A binder for this site on a putative HNH endonuclease from Dolichocephalovirinae faces a problem of mixed chemistry. Aromatic rings lie among acidic, basic and amide side chains, on helices and the loops around them, so covering nonpolar surface also means accommodating polar neighbours. All structures and binding effects described here are predicted by computer, not measured.

The target sequence is: MLRADPAEMRRHVFFRDQGVCAMCKKRWLYLDDAWQADHIEPLFLAFGDLAYWEPENVQVLCTDPCHKQKSADDMRKYGFVLKLTREQKKPQERRRLAERLG

The starting minibinder, of 69 residues, is: MSRAEEIRRRFFEVLDEIEEGRIDDPRLWELADEFFAAVMAVPPGDPDFTDESYELGERYMRLKRERNQ

Backbone model:
Amino acid sequence: MLRADPAEMRRHVFFRDQGVCAMCKKRWLYLDDAWQADHIEPLFLAFGDLAYWEPENVQVLCTDPCHKQKSADDMRKYGFVLKLTREQKKPQERRRLAERLG
Amino acid sequence: MSRAEEIRRRFFEVLDEIEEGRIDDPRLWELADEFFAAVMAVPPGDPDFTDESYELGERYMRLKRERNQ
Repeated sequence: MLRADPAEMRRHVFFRDQGVCAMCKKRWLYLDDAWQADHIEPLFLAFGDLAYWEPENVQVLCTDPCHKQKSADDMRKYGFVLKLTREQKKPQERRRLAERLG
Repeated sequence: MSRAEEIRRRFFEVLDEIEEGRIDDPRLWELADEFFAAVMAVPPGDPDFTDESYELGERYMRLKRERNQ
């Protein structure tokens, strides 16, 4: 399995998406503009699943307002996952909680 | 010559034609769009995604943005 480093992933996704923000779509970003290579499904949901690191889970978002809004939306929808206890992080319980978020 | 190398070579040729042309030719742009999609379908980190792939991407985006101005 070939895996790009973060800088290589960032550059590739930028060209793949032609410098267009996935949320507002109205911006012609340049590579040195303020934008984020955002994980569509946030990495804290990965639970060891390497698919979360693939380029299909990465999108271009302008830093403000789109990435800020997406980050807030992620925390609202999935933030409870970050507060799970040691018992709730056991493999079966993590799977049940992940299915609920599905 | 590999398939990926052939795609890159042809993409350079299409972009050369676009850059040297006096008139916006929609057939050349249709080809450029197809070659761009093929190049970017190669995942990052794959040996078939090379420095030439980045060069083509940068050139394609520059020309496309100039076209839309």

At the outset, the binder's second and third helices lie against the target's helical stretch from E8 to R16, with M40, Y54, E58 and M61 gathered around target F15. The binder's connecting loop covers target H12, while its third helix reaches on to target Q18 and W28 to Y30. Each trial alters the parent, meaning the best design so far, and is judged against it. Substitutions always refer to the binder.

Trial 1 makes P43→R in the connecting loop, where the proline only grazes target H12. The variant is a better predicted binder and becomes the parent. The arginine lies against target P55 and forms a salt bridge with E56. A long cationic side chain probably suits this position because it can reach an acidic target loop that proline leaves unused.

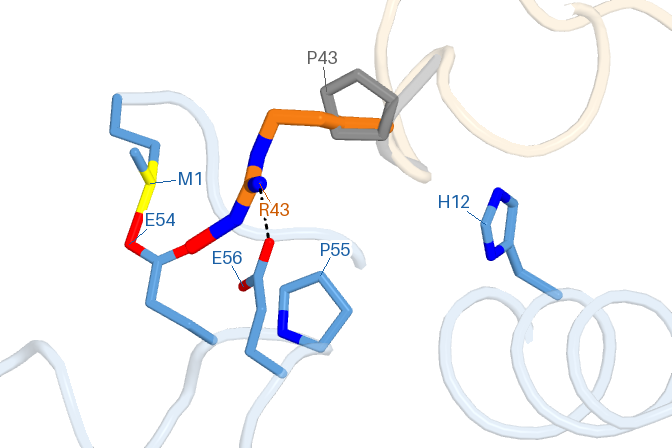
P43→R is shown with target M1, H12, E54, P55 and E56; in close-ups the old side chain is gray, the new one orange and the target's residues blue. Here and below, any dashes link polar atoms that lie close in one sampled model; only those that persist from model to model count as bonds in the text.

In trial 2, K64→R replaces a third-helix lysine that hydrogen-bonds to target Q18. It scores below the parent and is dropped. The arginine hardly reaches Q18, and binder R65 loses a hydrogen bond to that residue's backbone. Keeping the charge evidently does not guarantee keeping the geometry, at least in this parent.

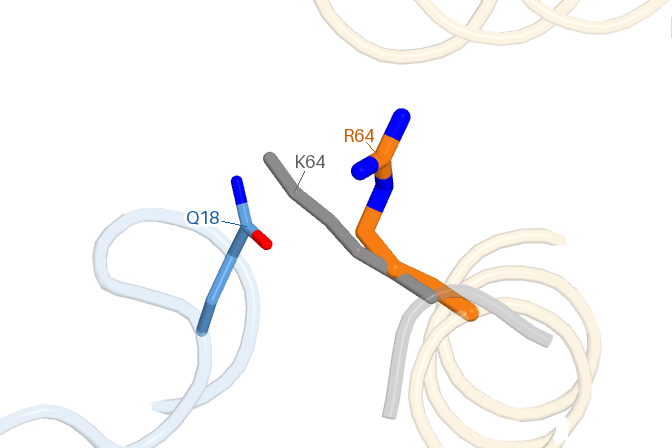
K64→R is shown beside target Q18.

Trial 3 tests P44→V, at a loop proline nestled against target A4, M9, H12 and P55. The modelled interface deteriorates sharply, and the parent stands. Valine touches A4, E8, M9 and H12 but no longer P55, and the bond from binder R65 to the target Q18 backbone disappears. The local contacts are similar enough that they do not explain so large a loss.

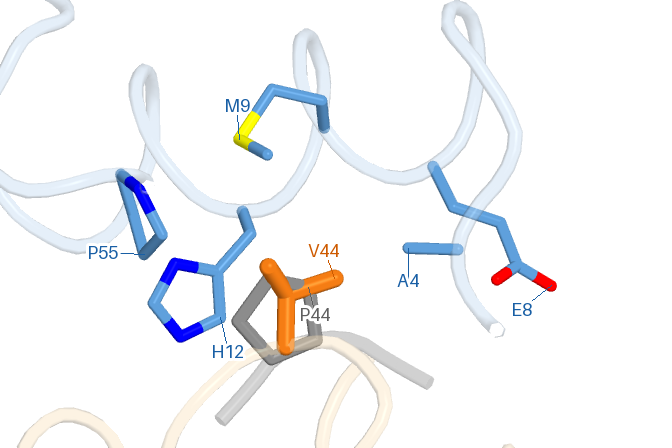
P44→V is shown among target A4, E8, M9, H12 and P55.

Trial 4 reverses a charge with R43→D, removing the arginine that rests on target P55 and pairs with E56. The substitution is predicted to destabilize the complex severely and is rejected. No reliable binding arrangement emerges. A carboxylate would face target E54 and E56, so repulsion probably compounds the loss of the salt bridge.

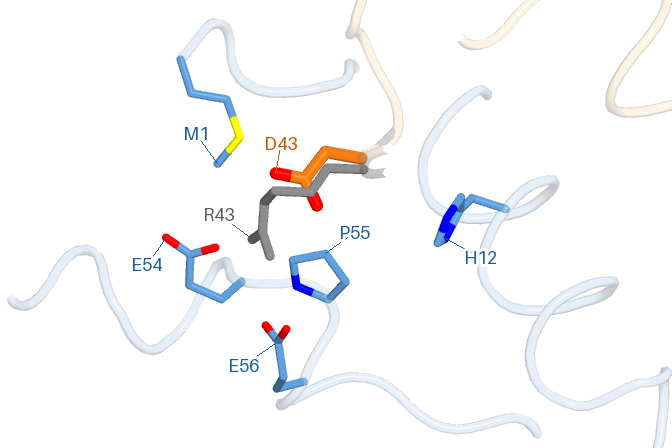
R43→D is shown with target M1, H12, E54, P55 and E56.

Trial 5 turns to the second helix with M40→E, where methionine lies across target H12, F15 and R16. This is a far poorer predicted binder, and the methionine stays. The model cannot place the variant with confidence. Glutamate might in principle pair with R16, but putting a charge against the F15 ring probably costs both desolvation and nonpolar contact.

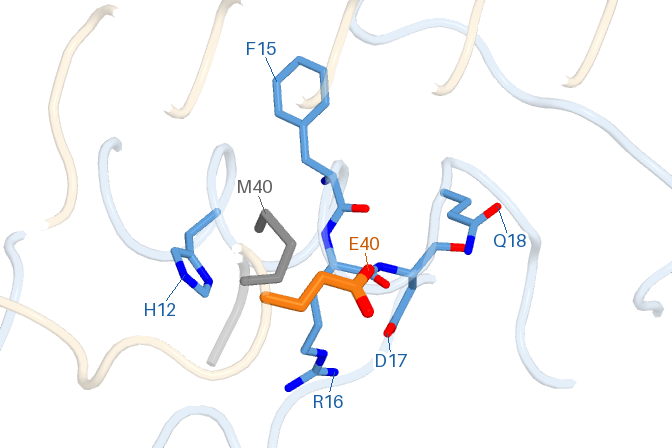
M40→E, overlaid on the parent's pose, is shown with target H12, F15, R16, D17 and Q18.

Trial 6 combines V42→G + K64→R. The loop valine hydrogen-bonds through its backbone to target H12, and the lysine bonds to target Q18. The pair scores far below the parent and is discarded. Its placement on the target is uncertain, leaving no contacts to interpret. Because K64→R alone costs less, the glycine appears to add damage, perhaps by loosening the loop.

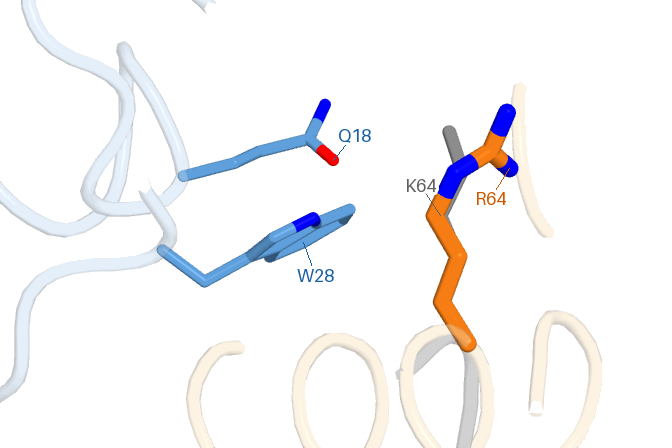
K64→R, overlaid on the parent's pose, is shown near target Q18 and W28.

Trial 7 makes P44→V + G57→A. The proline sits against target A4, M9, H12 and P55, while the third-helix glycine scarcely meets target F15. The modelled interface improves, and both substitutions pass into the new parent. Valine makes the contacts seen in trial 3, and the alanine methyl now rests on F15. Since valine alone does badly in the same parent, alanine accounts for the rescue, probably by filling a small gap and favouring the helix more than glycine does. Whether valine contributes anything alongside it is untested.

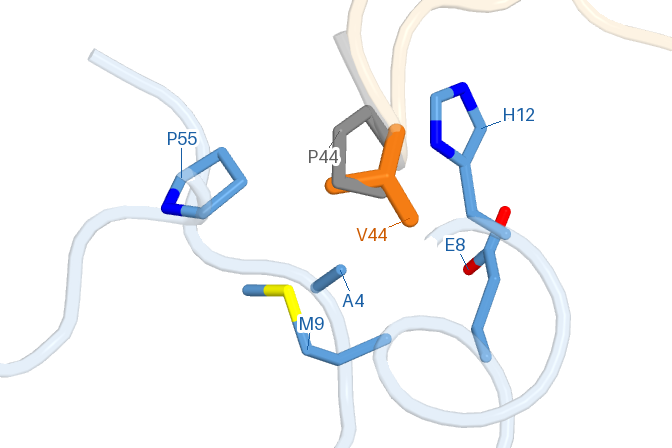
P44→V is shown with target A4, E8, M9, H12 and P55.

In trial 8, M40→L exchanges the methionine spanning target H12, F15 and R16 for another hydrophobic residue. The variant is greatly inferior by the score and is not kept. Leucine touches the same residues and adds a backbone hydrogen bond to H12, while binder Y54 gains one to the target E8 backbone. These contacts do not explain the loss. Possibly a branched side chain fits less comfortably than slender, flexible methionine.

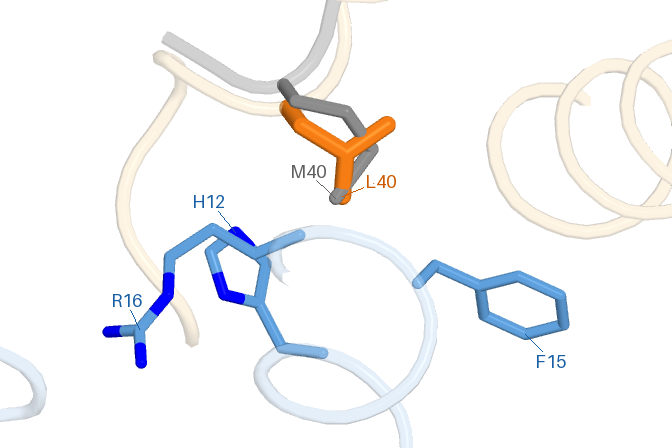
M40→L is shown against target H12, F15 and R16.

Trial 9 introduces F49→M at a loop phenylalanine that leans on target H12. The substitution is predicted to stabilize the complex and is carried forward. Methionine keeps the H12 contact, binder Y54 now also meets H12, and binder D51 gains a salt bridge with target R11. The benefit may be indirect, with a more pliable side chain letting its neighbours settle closer.

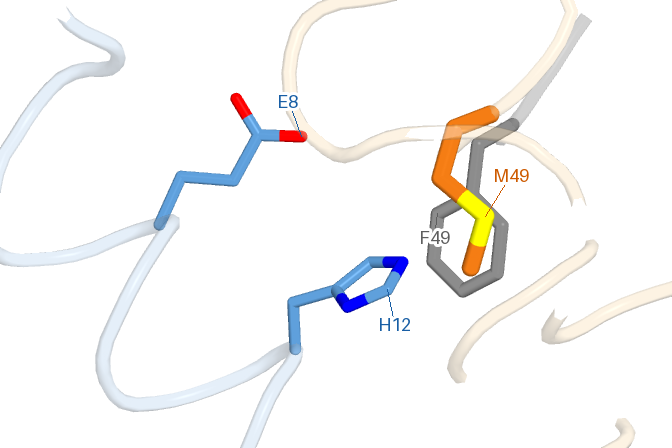
F49→M is shown near target E8 and H12.

Trial 10 pairs D24→G + R65→H. The aspartate lies in a loop with no lasting target contact, whereas the third-helix arginine touches target W28 and Y30 and hydrogen-bonds to the L29 backbone. The variant scores above the parent and replaces it. Glycine remains off the interface, histidine lies against L29, and binder R62 now contacts Y30. A compact ring may suit this hydrophobic edge, or glycine may ease the binder's own turn; their effects cannot be separated.

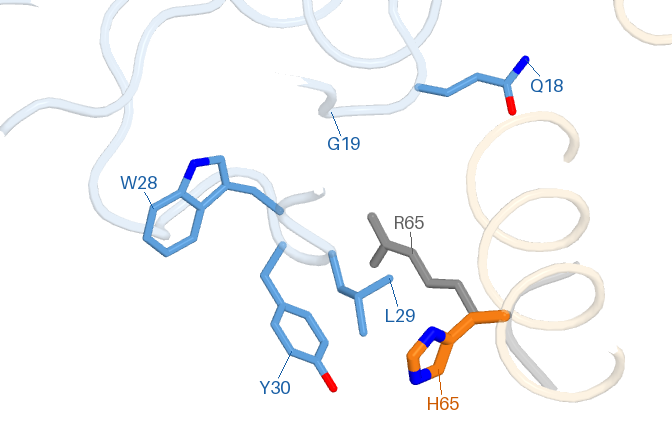
R65→H is shown with target Q18, G19, W28, L29 and Y30.

Trial 11 enlarges third-helix residues with A57→I + Y60→W. The alanine rests on target F15, and the tyrosine just brushes target Q18. The result is a much poorer predicted binder, so neither is retained. Isoleucine touches F15, tryptophan meets Q18, and binder Y54 gains a hydrogen bond to target H12. However, binder V42 and M49 lose their interactions with H12, and K64 loses its bond to Q18. Extra bulk at either position may push the surfaces out of register.

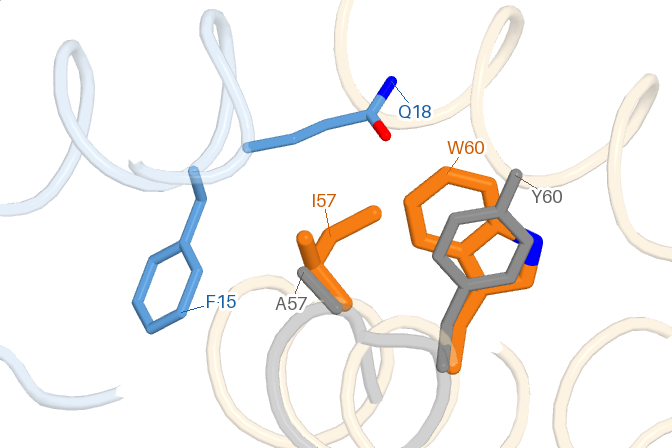
A57→I + Y60→W is shown against target F15 and Q18.

Trial 12 tries M40→H, again at the methionine over target H12, F15 and R16. The modelled interface deteriorates badly, leaving the parent unchanged. No dependable docking geometry is found. A rigid, polar ring probably cannot follow this surface as methionine does, consistent with shape mattering as well as hydrophobicity.

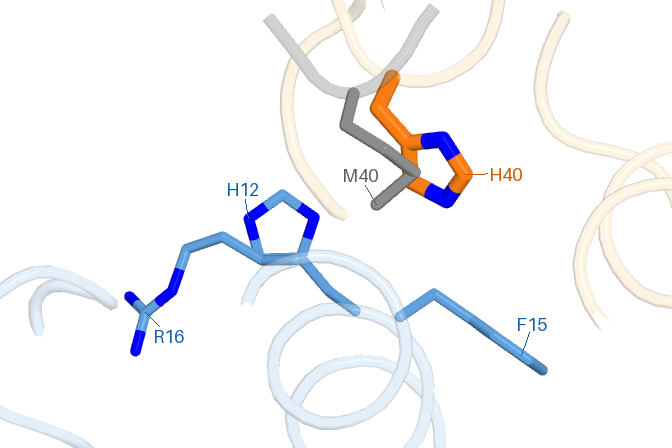
M40→H is shown with target H12, F15 and R16.

Trial 13 makes V42→G on its own, at the residue whose backbone bonds to target H12. It is inferior by the score and is set aside. Glycine barely reaches H12, binder R43 leaves target P55, and binder Y54 trades its interactions with target E8 for a hydrogen bond to H12. Although glycine has the same backbone bonding groups, the valine side chain probably helps hold them in position.

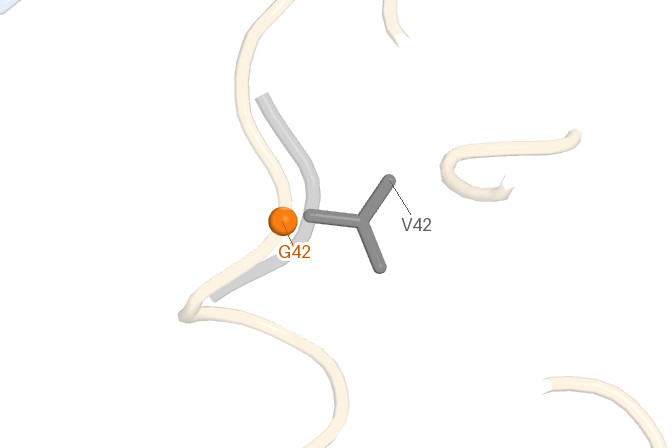
V42→G is shown, with no target residue close enough to be drawn.

Trial 14 applies E58→Y + R62→Q to the third helix, where the glutamate touches target F15 and the arginine target Y30. The variant scores about level with the parent, which is retained. Tyrosine contacts both F15 and Y30, but glutamine only skims L29 and Y30, and binder Y54 loses its hold on target E8. The gains and losses may simply cancel.

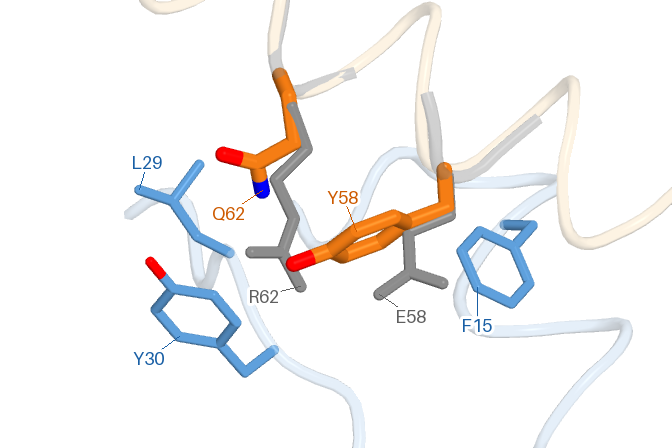
E58→Y + R62→Q is shown with target F15, L29 and Y30.

In trial 15, E20→A + F36→M alters a first-helix glutamate away from the target and a second-helix phenylalanine resting on target Q18. Predicted binding is essentially unchanged, and the pair is not adopted. Alanine stays off the interface, and methionine only lightly meets F15 and Q18. Binder G45 loses its backbone bond to target E8, and R62 its contact with target Y30. These interactions seem dispensable here, unless the alanine compensates.

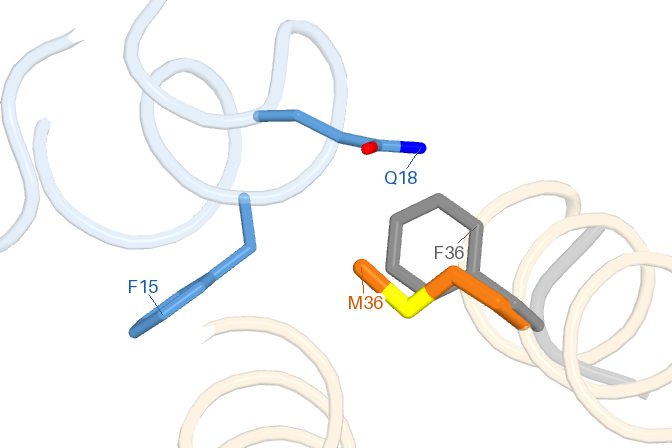
F36→M is shown beside target F15 and Q18.

Trial 16 joins F35→Y + V42→G. The second-helix phenylalanine has no persistent target contact, and the valine supplies the backbone bond to target H12. The combination is predicted to destabilize the complex and is rejected. Tyrosine gains no contact, and the rearrangements of trial 13 recur, pointing to the glycine as the likely cause.

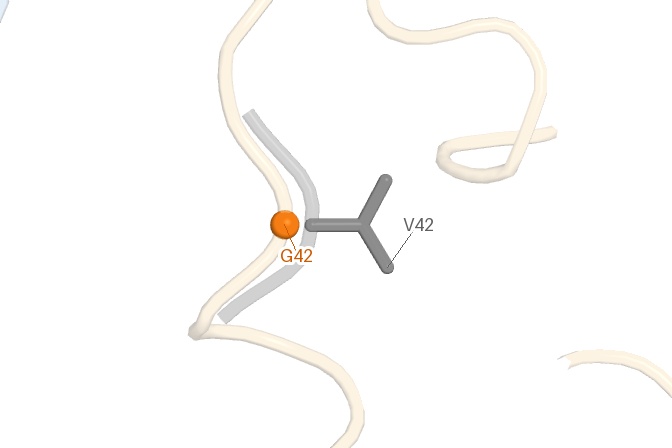
V42→G is shown without target residues, none being near enough to draw.

Trial 17 makes I23→L + K64→R, changing a loop isoleucine outside the interface and the lysine bonded to target Q18. The modelled interface neither improves nor deteriorates appreciably, so the parent stays. Leucine makes no steady contact. Arginine keeps the Q18 bond this time and touches target R27, whose like charge may offset any gain. The contrast with trial 2 suggests that its effect depends on the surrounding sequence.

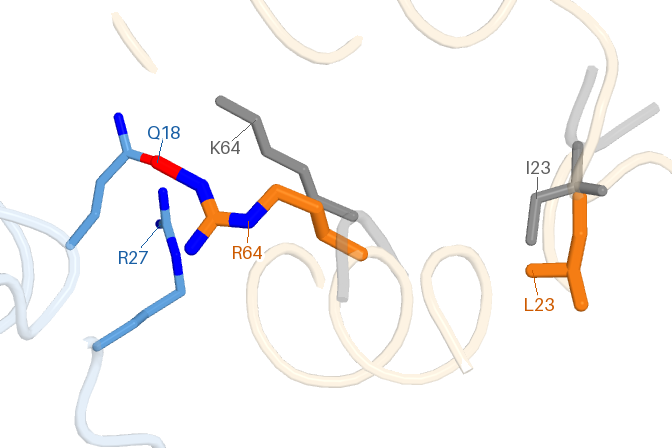
K64→R + I23→L is shown with target Q18 and R27.

Trial 18 tests M40→T + R43→H. The methionine covers target H12, F15 and R16, while the arginine now bridges to both target E54 and E56 and rests on P55. The variant scores far below the parent and is discarded. Threonine retains only F15, and histidine has no stable partner. Binder V42 and G45 lose their backbone bonds to the target, and M49 leaves H12. Both replacements probably lack the necessary reach, though the loss cannot be apportioned.

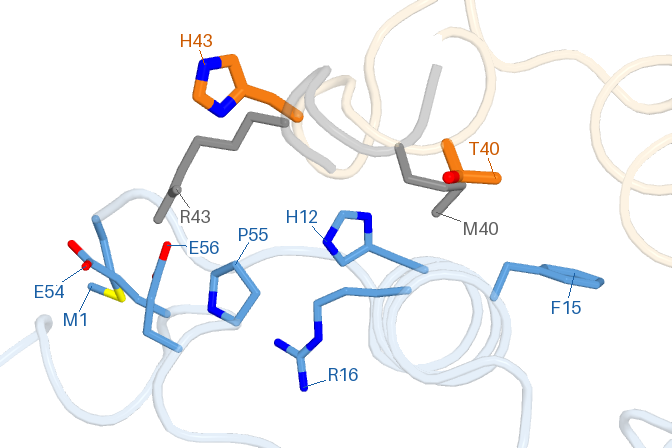
M40→T + R43→H is shown with target M1, H12, F15, R16, E54, P55 and E56.

The best design is therefore the one from trial 10, carrying D24→G + P43→R + P44→V + F49→M + G57→A + R65→H. It is a far better predicted binder than the starting design, and its interface is modelled with confidence.

Its sequence is: MSRAEEIRRRFFEVLDEIEEGRIGDPRLWELADEFFAAVMAVRVGDPDMTDESYELAERYMRLKHERNQ

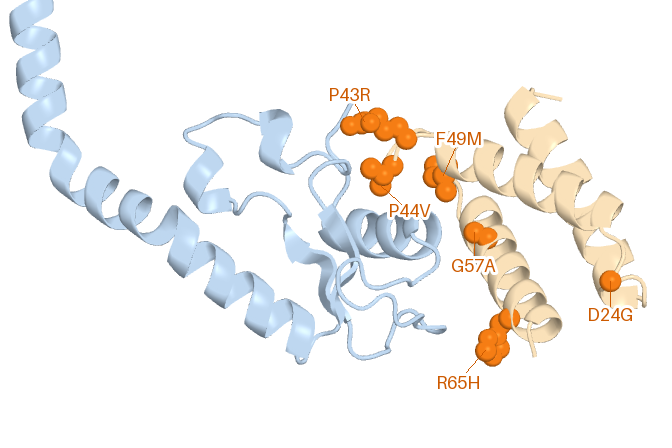
The whole final complex is shown with the target pale blue, the binder pale orange and the side chains that differ from the start as orange spheres.

The predictions favor a close, uncrowded fit around target H12 and F15. On the binder, this means flexible methionine at 40 and 49 and a small alanine at 57, with Y54 and M61 completing the cover of F15. The binder loop does best with arginine at 43, reaching target E54 and E56, and valine at 42, supporting the backbone bond to H12; valine at 44 succeeds only in company with A57. At the margins, binder D51 pairs with target R11, K64 bonds to Q18, and R62 and H65 meet Y30 and L29, though positions 36, 58, 62 and 64 show some tolerance. The predictions argue against branched, charged or ring-bearing replacements for M40, an acid at 43, glycine at 42, and enlarging 57 and 60 together.